Designing a minibinder against ImmR

The target is the Listeria HTH-type transcriptional regulator ImmR, or possibly one domain of it: MFGKILKTLRINRGMTQADLGSKLNISKVSISKYENGNQFPDTDTLKRIADIFNVSTDFLLGREEAIPQNLAFDDLRGLTEDDLKKVNNYIALIKKQRQELEEIEKEL

The starting binder has 81 residues: SLSPLERFAQQIFDFVSVELVERKFPGASDSELRALFARIRRKVRRIVRRNRGLIEEALKDPERAARLLRRIEAIVLAQMQ

Folding the sequences together gives this model.
């Protein structure tokens, strides 16, 4: 949801709604409406938001990419044994969910 | 204004923050979000610092950088589970 993404990015940068409104030359109320899902910005405003946060408009609209299944972590430093276990379990769960979705699609 | 390494770290932070808020903390207060983001930032800074050489080498090739980005994003998400 765009509103949640906008709020996340704003708070990540230490900005108030008024701060962001100032950068966009729009009211704090408009920012609040965007974040609460009560209004969606026009294309020009969306592009300006993406520029302010240095992200793509696709990111603002929701990142839909699946995590790649063939990830290796052996060459990364700073990982505990627990970290490796957790990430491998997470990837295994994603693979199982994808397999289950593919099975359902075959039966439809 | 941000160095390439800092931009790389910011991309990870933004992705992980968005994923966790959307999936796990839909009603979080601003205070709770700031606490969550501080935890994520610490984890991202640590792994980026520990792997600076690998990241700087990957940044020479956009495809390598993108693949490494996805790998680190997965690690940080798992650490937050």
């Amino acid at each position: 949801m765009f509103g949640k993404i906008l709020k996340t990015l704003r708070i990540n940068r230490g900005m108030t709604q008024a701060d962001l409104g100032s950068k966009l030359n729009i009211s704090k109320v408009s920012i609040s409406k965007y974040e609460n899902g009560n209004q969606f910005p026009d294309t020009d405003t969306l592009k300006r938001i993406a520029d302010i946060f240095n992200v793509s408009t696709d990111f603002l609209l929701g990142r839909e990419e699946a995590i790649p299944q063939n990830l290796a972590f052996d060459d990364l430093r700073g990982l505990t044994e627990d970290d490796l276990k957790k990430v491998n379990n997470y990837i295994a769960l994603i693979k199982k969910q994808r397999q289950e979705l593919e099975e359902i699609e075959k039966e439809l | 204004s941000l160095s390439p390494l800092e931009r790389f770290a910011q991309q990870i932070f933004d992705f992980v923050s968005v994923e966790l808020v959307e999936r796990k903390f839909p009603g979080a207060s601003d205070s709770e979000l700031r606490a969550l983001f501080a935890r994520i930032r610490r984890k991202v800074r640590r792994i980026v610092r520990r792997n600076r050489g690998l990241i700087e080498e990957a940044l020479k090739d956009p495809e390598r950088a993108a693949r490494l980005l996805r790998r680190i994003e997965a690690i940080v998400l798992a650490q937050m589970q």

The site has two parts. Binder helix 1 and the beginning of helix 2 meet the target's first helix, from I5 to R13, along with F59. Binder helix 3 and the far end of helix 2 meet a target loop and the following helix, from I67 to V87. All structures and binding effects here are model predictions, not experimental findings. Each step makes one replacement in the baseline, the best design so far.

What does D30->E do in helix 2? The modelled interface holds level, and the baseline stays. The longer acid trades a salt bridge with target K7 for one with R10 and still rests against I11, plausibly an even exchange in this design.

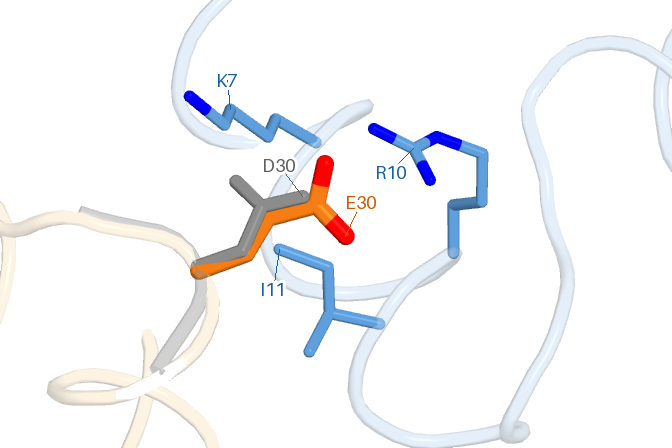
D30->E near target K7, R10 and I11, with the old side chain gray, the new one orange and target residues blue. Only one of the repeated predictions is pictured each time, with dashes for its possible hydrogen bonds; the text follows the consensus of the predictions, so the two can differ.

How does R71->F fare in helix 3? It scores below the baseline. Arginine lies against target L71 and F73, hydrogen-bonds to the A72 backbone and pairs with D75. Phenylalanine touches target L71, L76, V87 and I91, but this hydrophobic packing apparently cannot repay the lost polar bonds. Binder I75 also loses target F73.

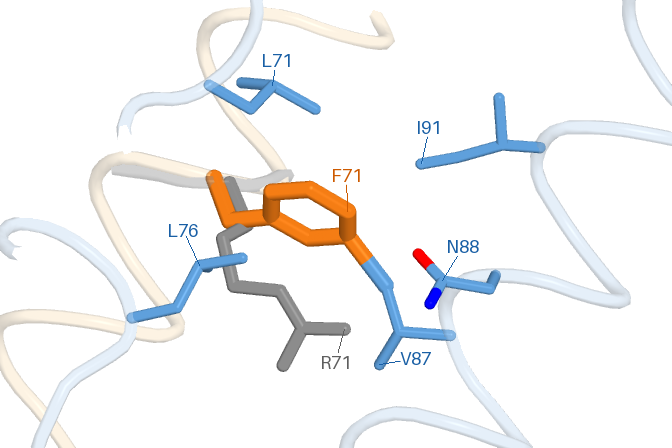
R71->F with target L71, L76, V87 and I91.

What follows from A78->R, near the end of helix 3? The variant is a far poorer predicted binder. Alanine sits against target K86 and V87, whereas the arginine variant cannot be placed reliably. Crowding is a reasonable guess, though there are no new contacts to inspect.

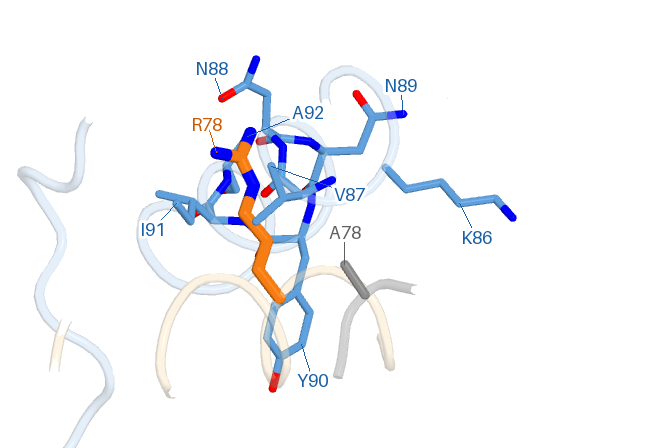
A78->R overlaid on the earlier pose, near target K86, V87 and Y90.

What about reversing a charge with R71->E? The modelled interface deteriorates sharply. Glutamate keeps none of arginine's contacts, the binder shifts, and its I75 leaves target V87. Repulsion from target D75 probably compounds the loss of the salt bridge.

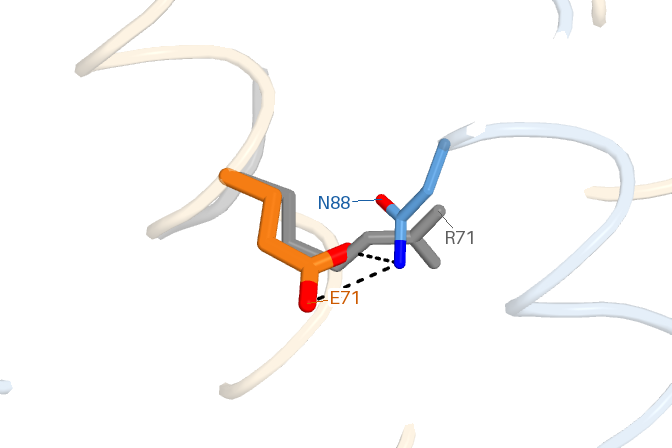
R71->E with target N88.

How does helix 2 take L33->R? This replacement is predicted to destabilize the complex. Leucine only grazes target K7 and I11, while arginine hydrogen-bonds to T8, and binder S17 and E22 gain contacts too. These gains do not explain the result, although a positive charge near target K7 may be costly.

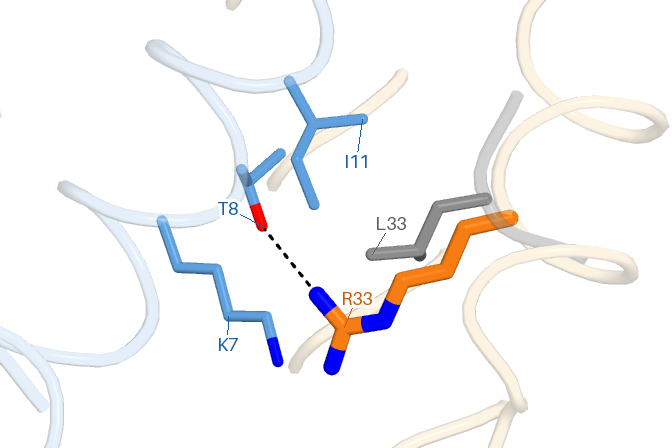
L33->R beside target K7, T8 and I11.

Does A74->W in helix 3 change the prediction? Hardly, so it is not kept. Alanine touches target I67, whereas tryptophan spreads across P68, Y90, I91 and I94. There seems to be room for a large ring, but broader contact need not bring a predicted gain.

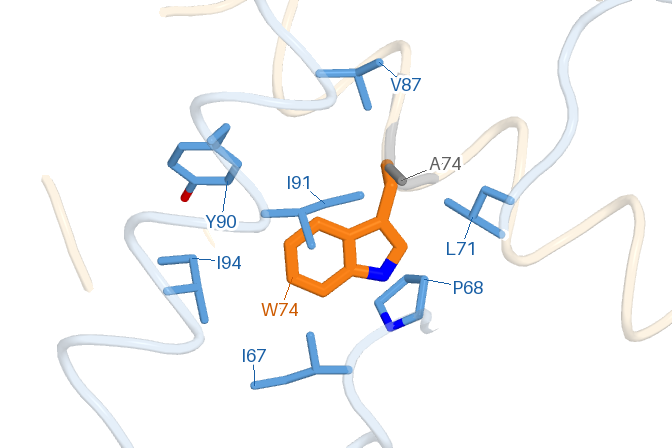
A74->W among target I67, P68, Y90, I91 and I94.

Where does S17->Q in helix 1 land? It scores far below the baseline. Serine lightly brushes target T8 and N12, and with glutamine no dependable binding arrangement emerges. The gap here may be too narrow for the longer side chain.

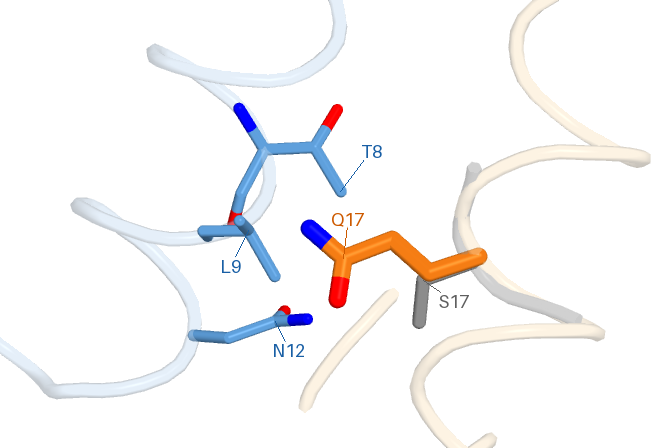
S17->Q overlaid on the earlier pose, near target T8, L9 and N12.

What happens when E19->Q removes a charge from helix 1? The modelled interface improves, making this the new baseline. Glutamate has no lasting partner, while glutamine just reaches target R63 and E65. Binder F15 also gains contact with target E65, and binder L54 with target D75. The neutral amide may ease repulsion from the acidic target pair E64 and E65.

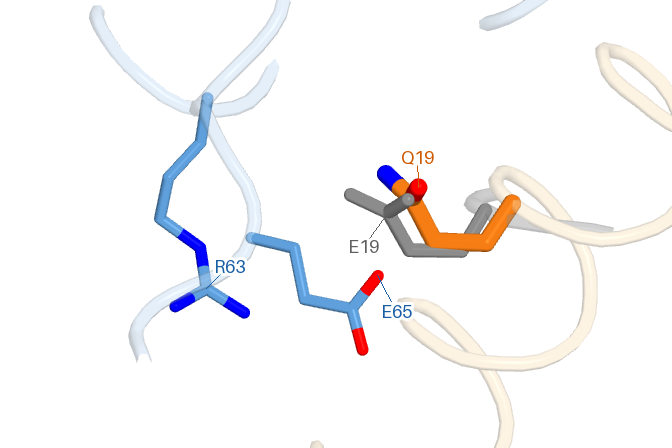
E19->Q near target R63 and E65.

And F13->I, in the same helix? It gives a better predicted binder and is carried forward with Q19. Phenylalanine presses against target N12, which isoleucine only skims, and binder R41 gains a hydrogen bond to that asparagine. Removing the ring may make room for this bond, seemingly outweighing the packing that binder Q79 loses with target D83.

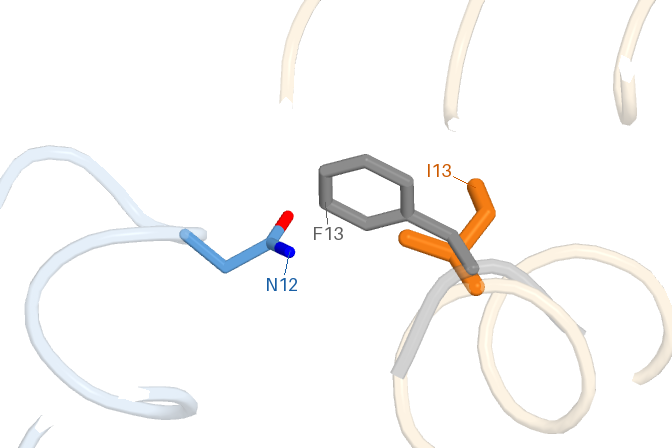
F13->I beside target N12.

How does D30->N compare with this baseline? It scores below it. The salt bridge to target K7 becomes a neutral hydrogen bond, and although asparagine touches target I11, binder Q79 loses its hydrogen bond to target D83. Unlike the charge removed at position 19, this one has a partner, which probably makes it worth keeping.

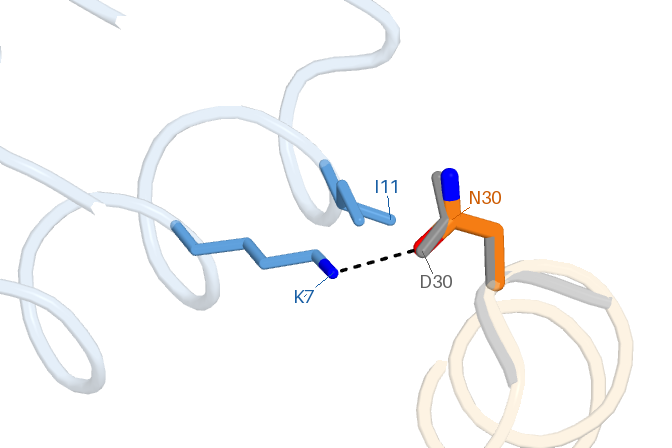
D30->N with target K7 and I11.

What does A78->E bring? It is predicted to destabilize the complex severely. Alanine nestles against target K86, V87 and Y90, but glutamate finds no stable contact, even with the lysine. The binder moves, its F15 loses target F59, and its R71 loses the bonds to target A72 and D75. Since both charges fare badly here, size is the likelier problem.

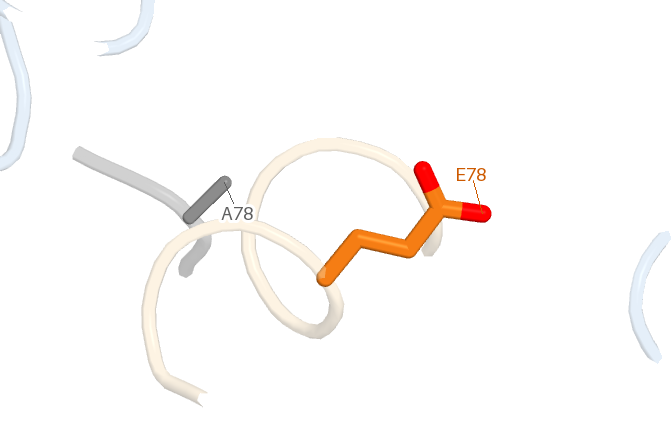
A78->E, with the old binder overlaid on the new pose.

Does moving a side-chain branch with I13->L matter? The variant scores about level with the baseline, so isoleucine stays. Leucine sits more firmly against target N12, and binder E22, I75 and Q79 add packing, without clear benefit. Either aliphatic residue seems to serve.

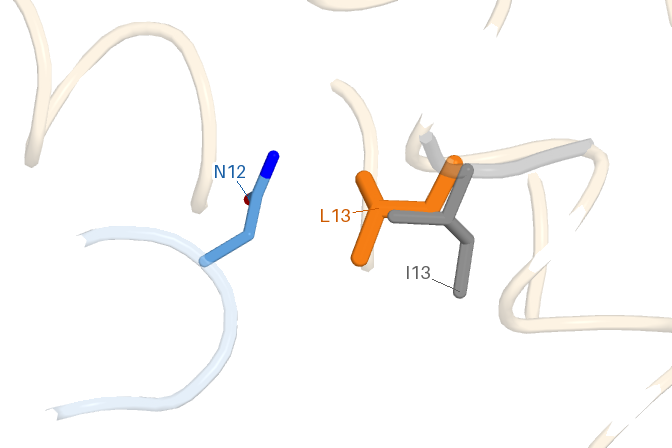
I13->L next to target N12.

What is the effect of L33->P? The modelled interface deteriorates greatly. In this baseline leucine rests on target K7 and I11, whereas proline scarcely reaches I11. Proline also lacks the backbone NH used in helical hydrogen bonds, so it may disturb binder helix 2.

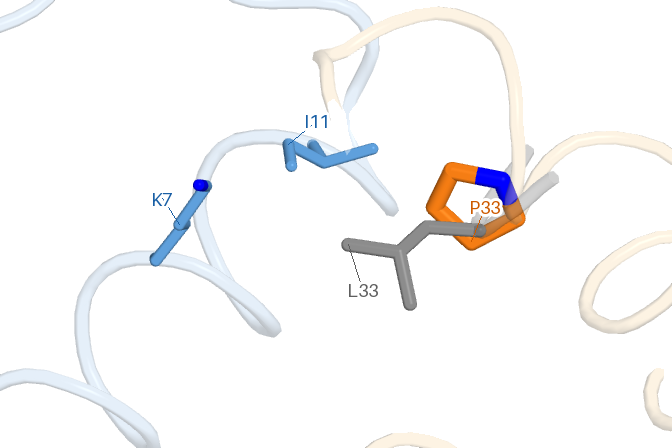
L33->P near target K7 and I11.

How does F15->K play out in helix 1? It is predicted to stabilize the complex and joins the baseline. Packing against target F59 gives way to a salt bridge with target E64. Binder E22 gains target M1 and binder R70 gains target I67, although binder E73 now lies near the like charge of target E64. Lysine plausibly suits this acidic loop, and the ring may be dispensable because binder D14 and V18 still cover target F59.

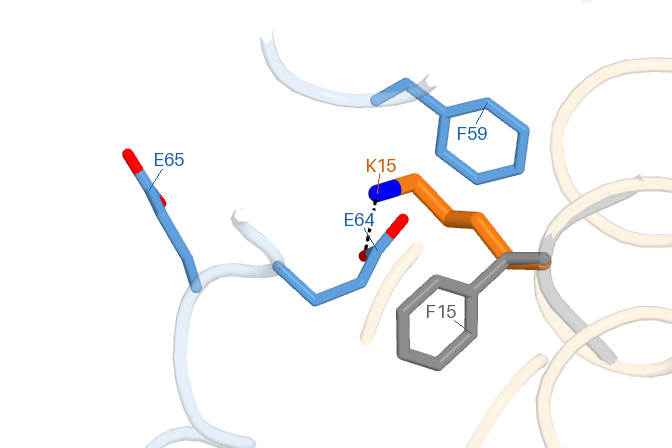
F15->K with target F59, E64 and E65.

What does D30->E do on the present baseline? This time it makes a much poorer predicted binder. The salt bridge again moves from target K7 to R10, but now binder L33 loses target K7, and binder R70 loses its hydrogen bonds to the backbone of target E65 and A66. These wider losses may explain the difference: a replacement tolerated in one sequence can be costly in a close relative.

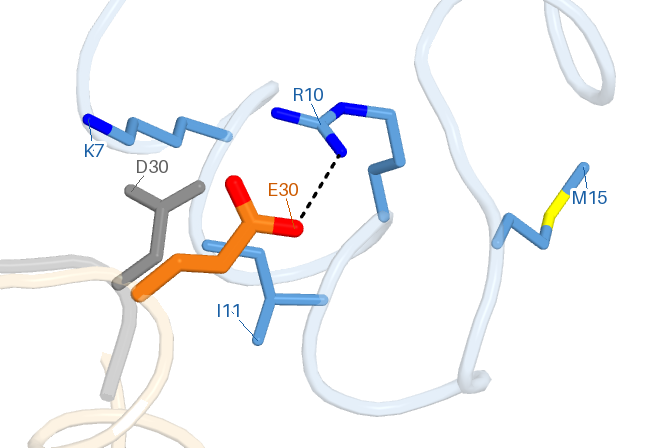
D30->E among target K7, R10, I11 and M15.

What comes of E22->L in helix 1? The modelled interface is about as good as before, and the baseline stands. Glutamate touches target M1, while leucine lies against K4 and I5. That packing may be offset by losses elsewhere, including the salt bridge from binder K15 to target E64.

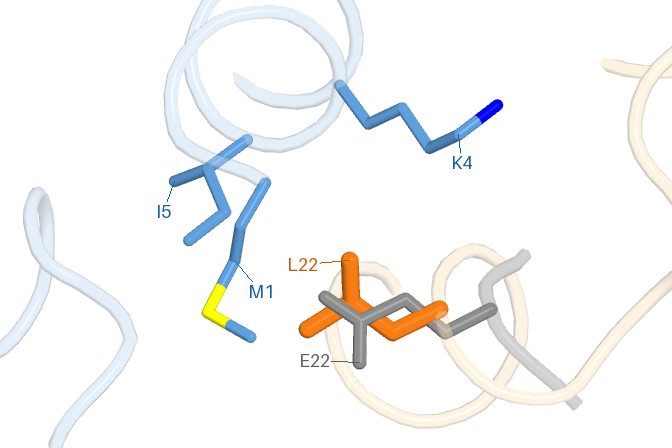
E22->L near target M1, K4 and I5.

How does N51->D fare, late in helix 2? The variant scores far below the baseline. Asparagine lies against target L76 and R77 and hydrogen-bonds to the R77 backbone. Aspartate holds no steady contact, the binder shifts, and its R70 lets go of target E65, A66 and I67. A likely cause is that the amide can donate a hydrogen bond and the carboxylate cannot.

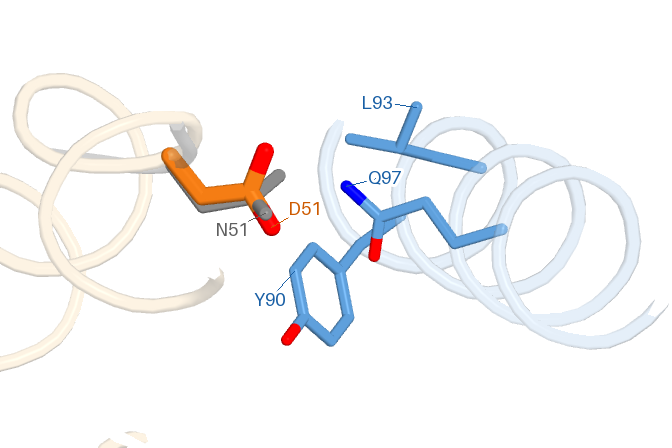
N51->D with target Y90, L93 and Q97.

The best design overall carries F13->I/F15->K/E19->Q and scores far above the start, with a confidently predicted interface: SLSPLERFAQQIIDKVSVQLVERKFPGASDSELRALFARIRRKVRRIVRRNRGLIEEALKDPERAARLLRRIEAIVLAQMQ

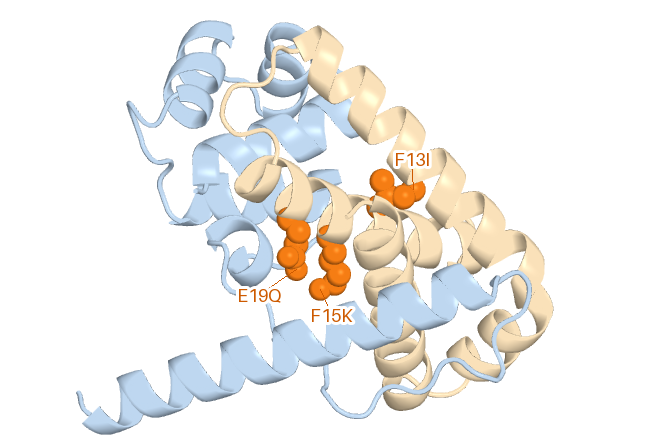
The final complex, with the target pale blue, the binder pale orange and the side chains changed by F13->I/F15->K/E19->Q as orange spheres.

Along the target's first helix, the predictions favor aspartate at binder position 30 to pair with target K7, leucine at 33 against target K7 and I11, and a small serine at 17 and isoleucine or leucine at 13 near target N12. Binder Q10, D14, V18, F37 and R41 complete this face, though no step tests them. Toward target E64 and E65, the preference is for lysine at binder position 15 and neutral glutamine at 19.

On the other part of the site, the predictions favor the amide of binder N51 against the target R77 backbone, binder R71 for both packing and a salt bridge to target D75, and a small alanine at binder position 78. Binder R70 adds backbone hydrogen bonds and binder I75 hydrophobic packing, both untested. Leucine at binder position 22 and tryptophan at 74 are tolerated without predicted gain.

In the binder, the predictions argue against long charged side chains at 78, glutamine at 17, an acid at 51 or 71, phenylalanine at 71, proline or arginine at 33, and neutralizing or lengthening D30.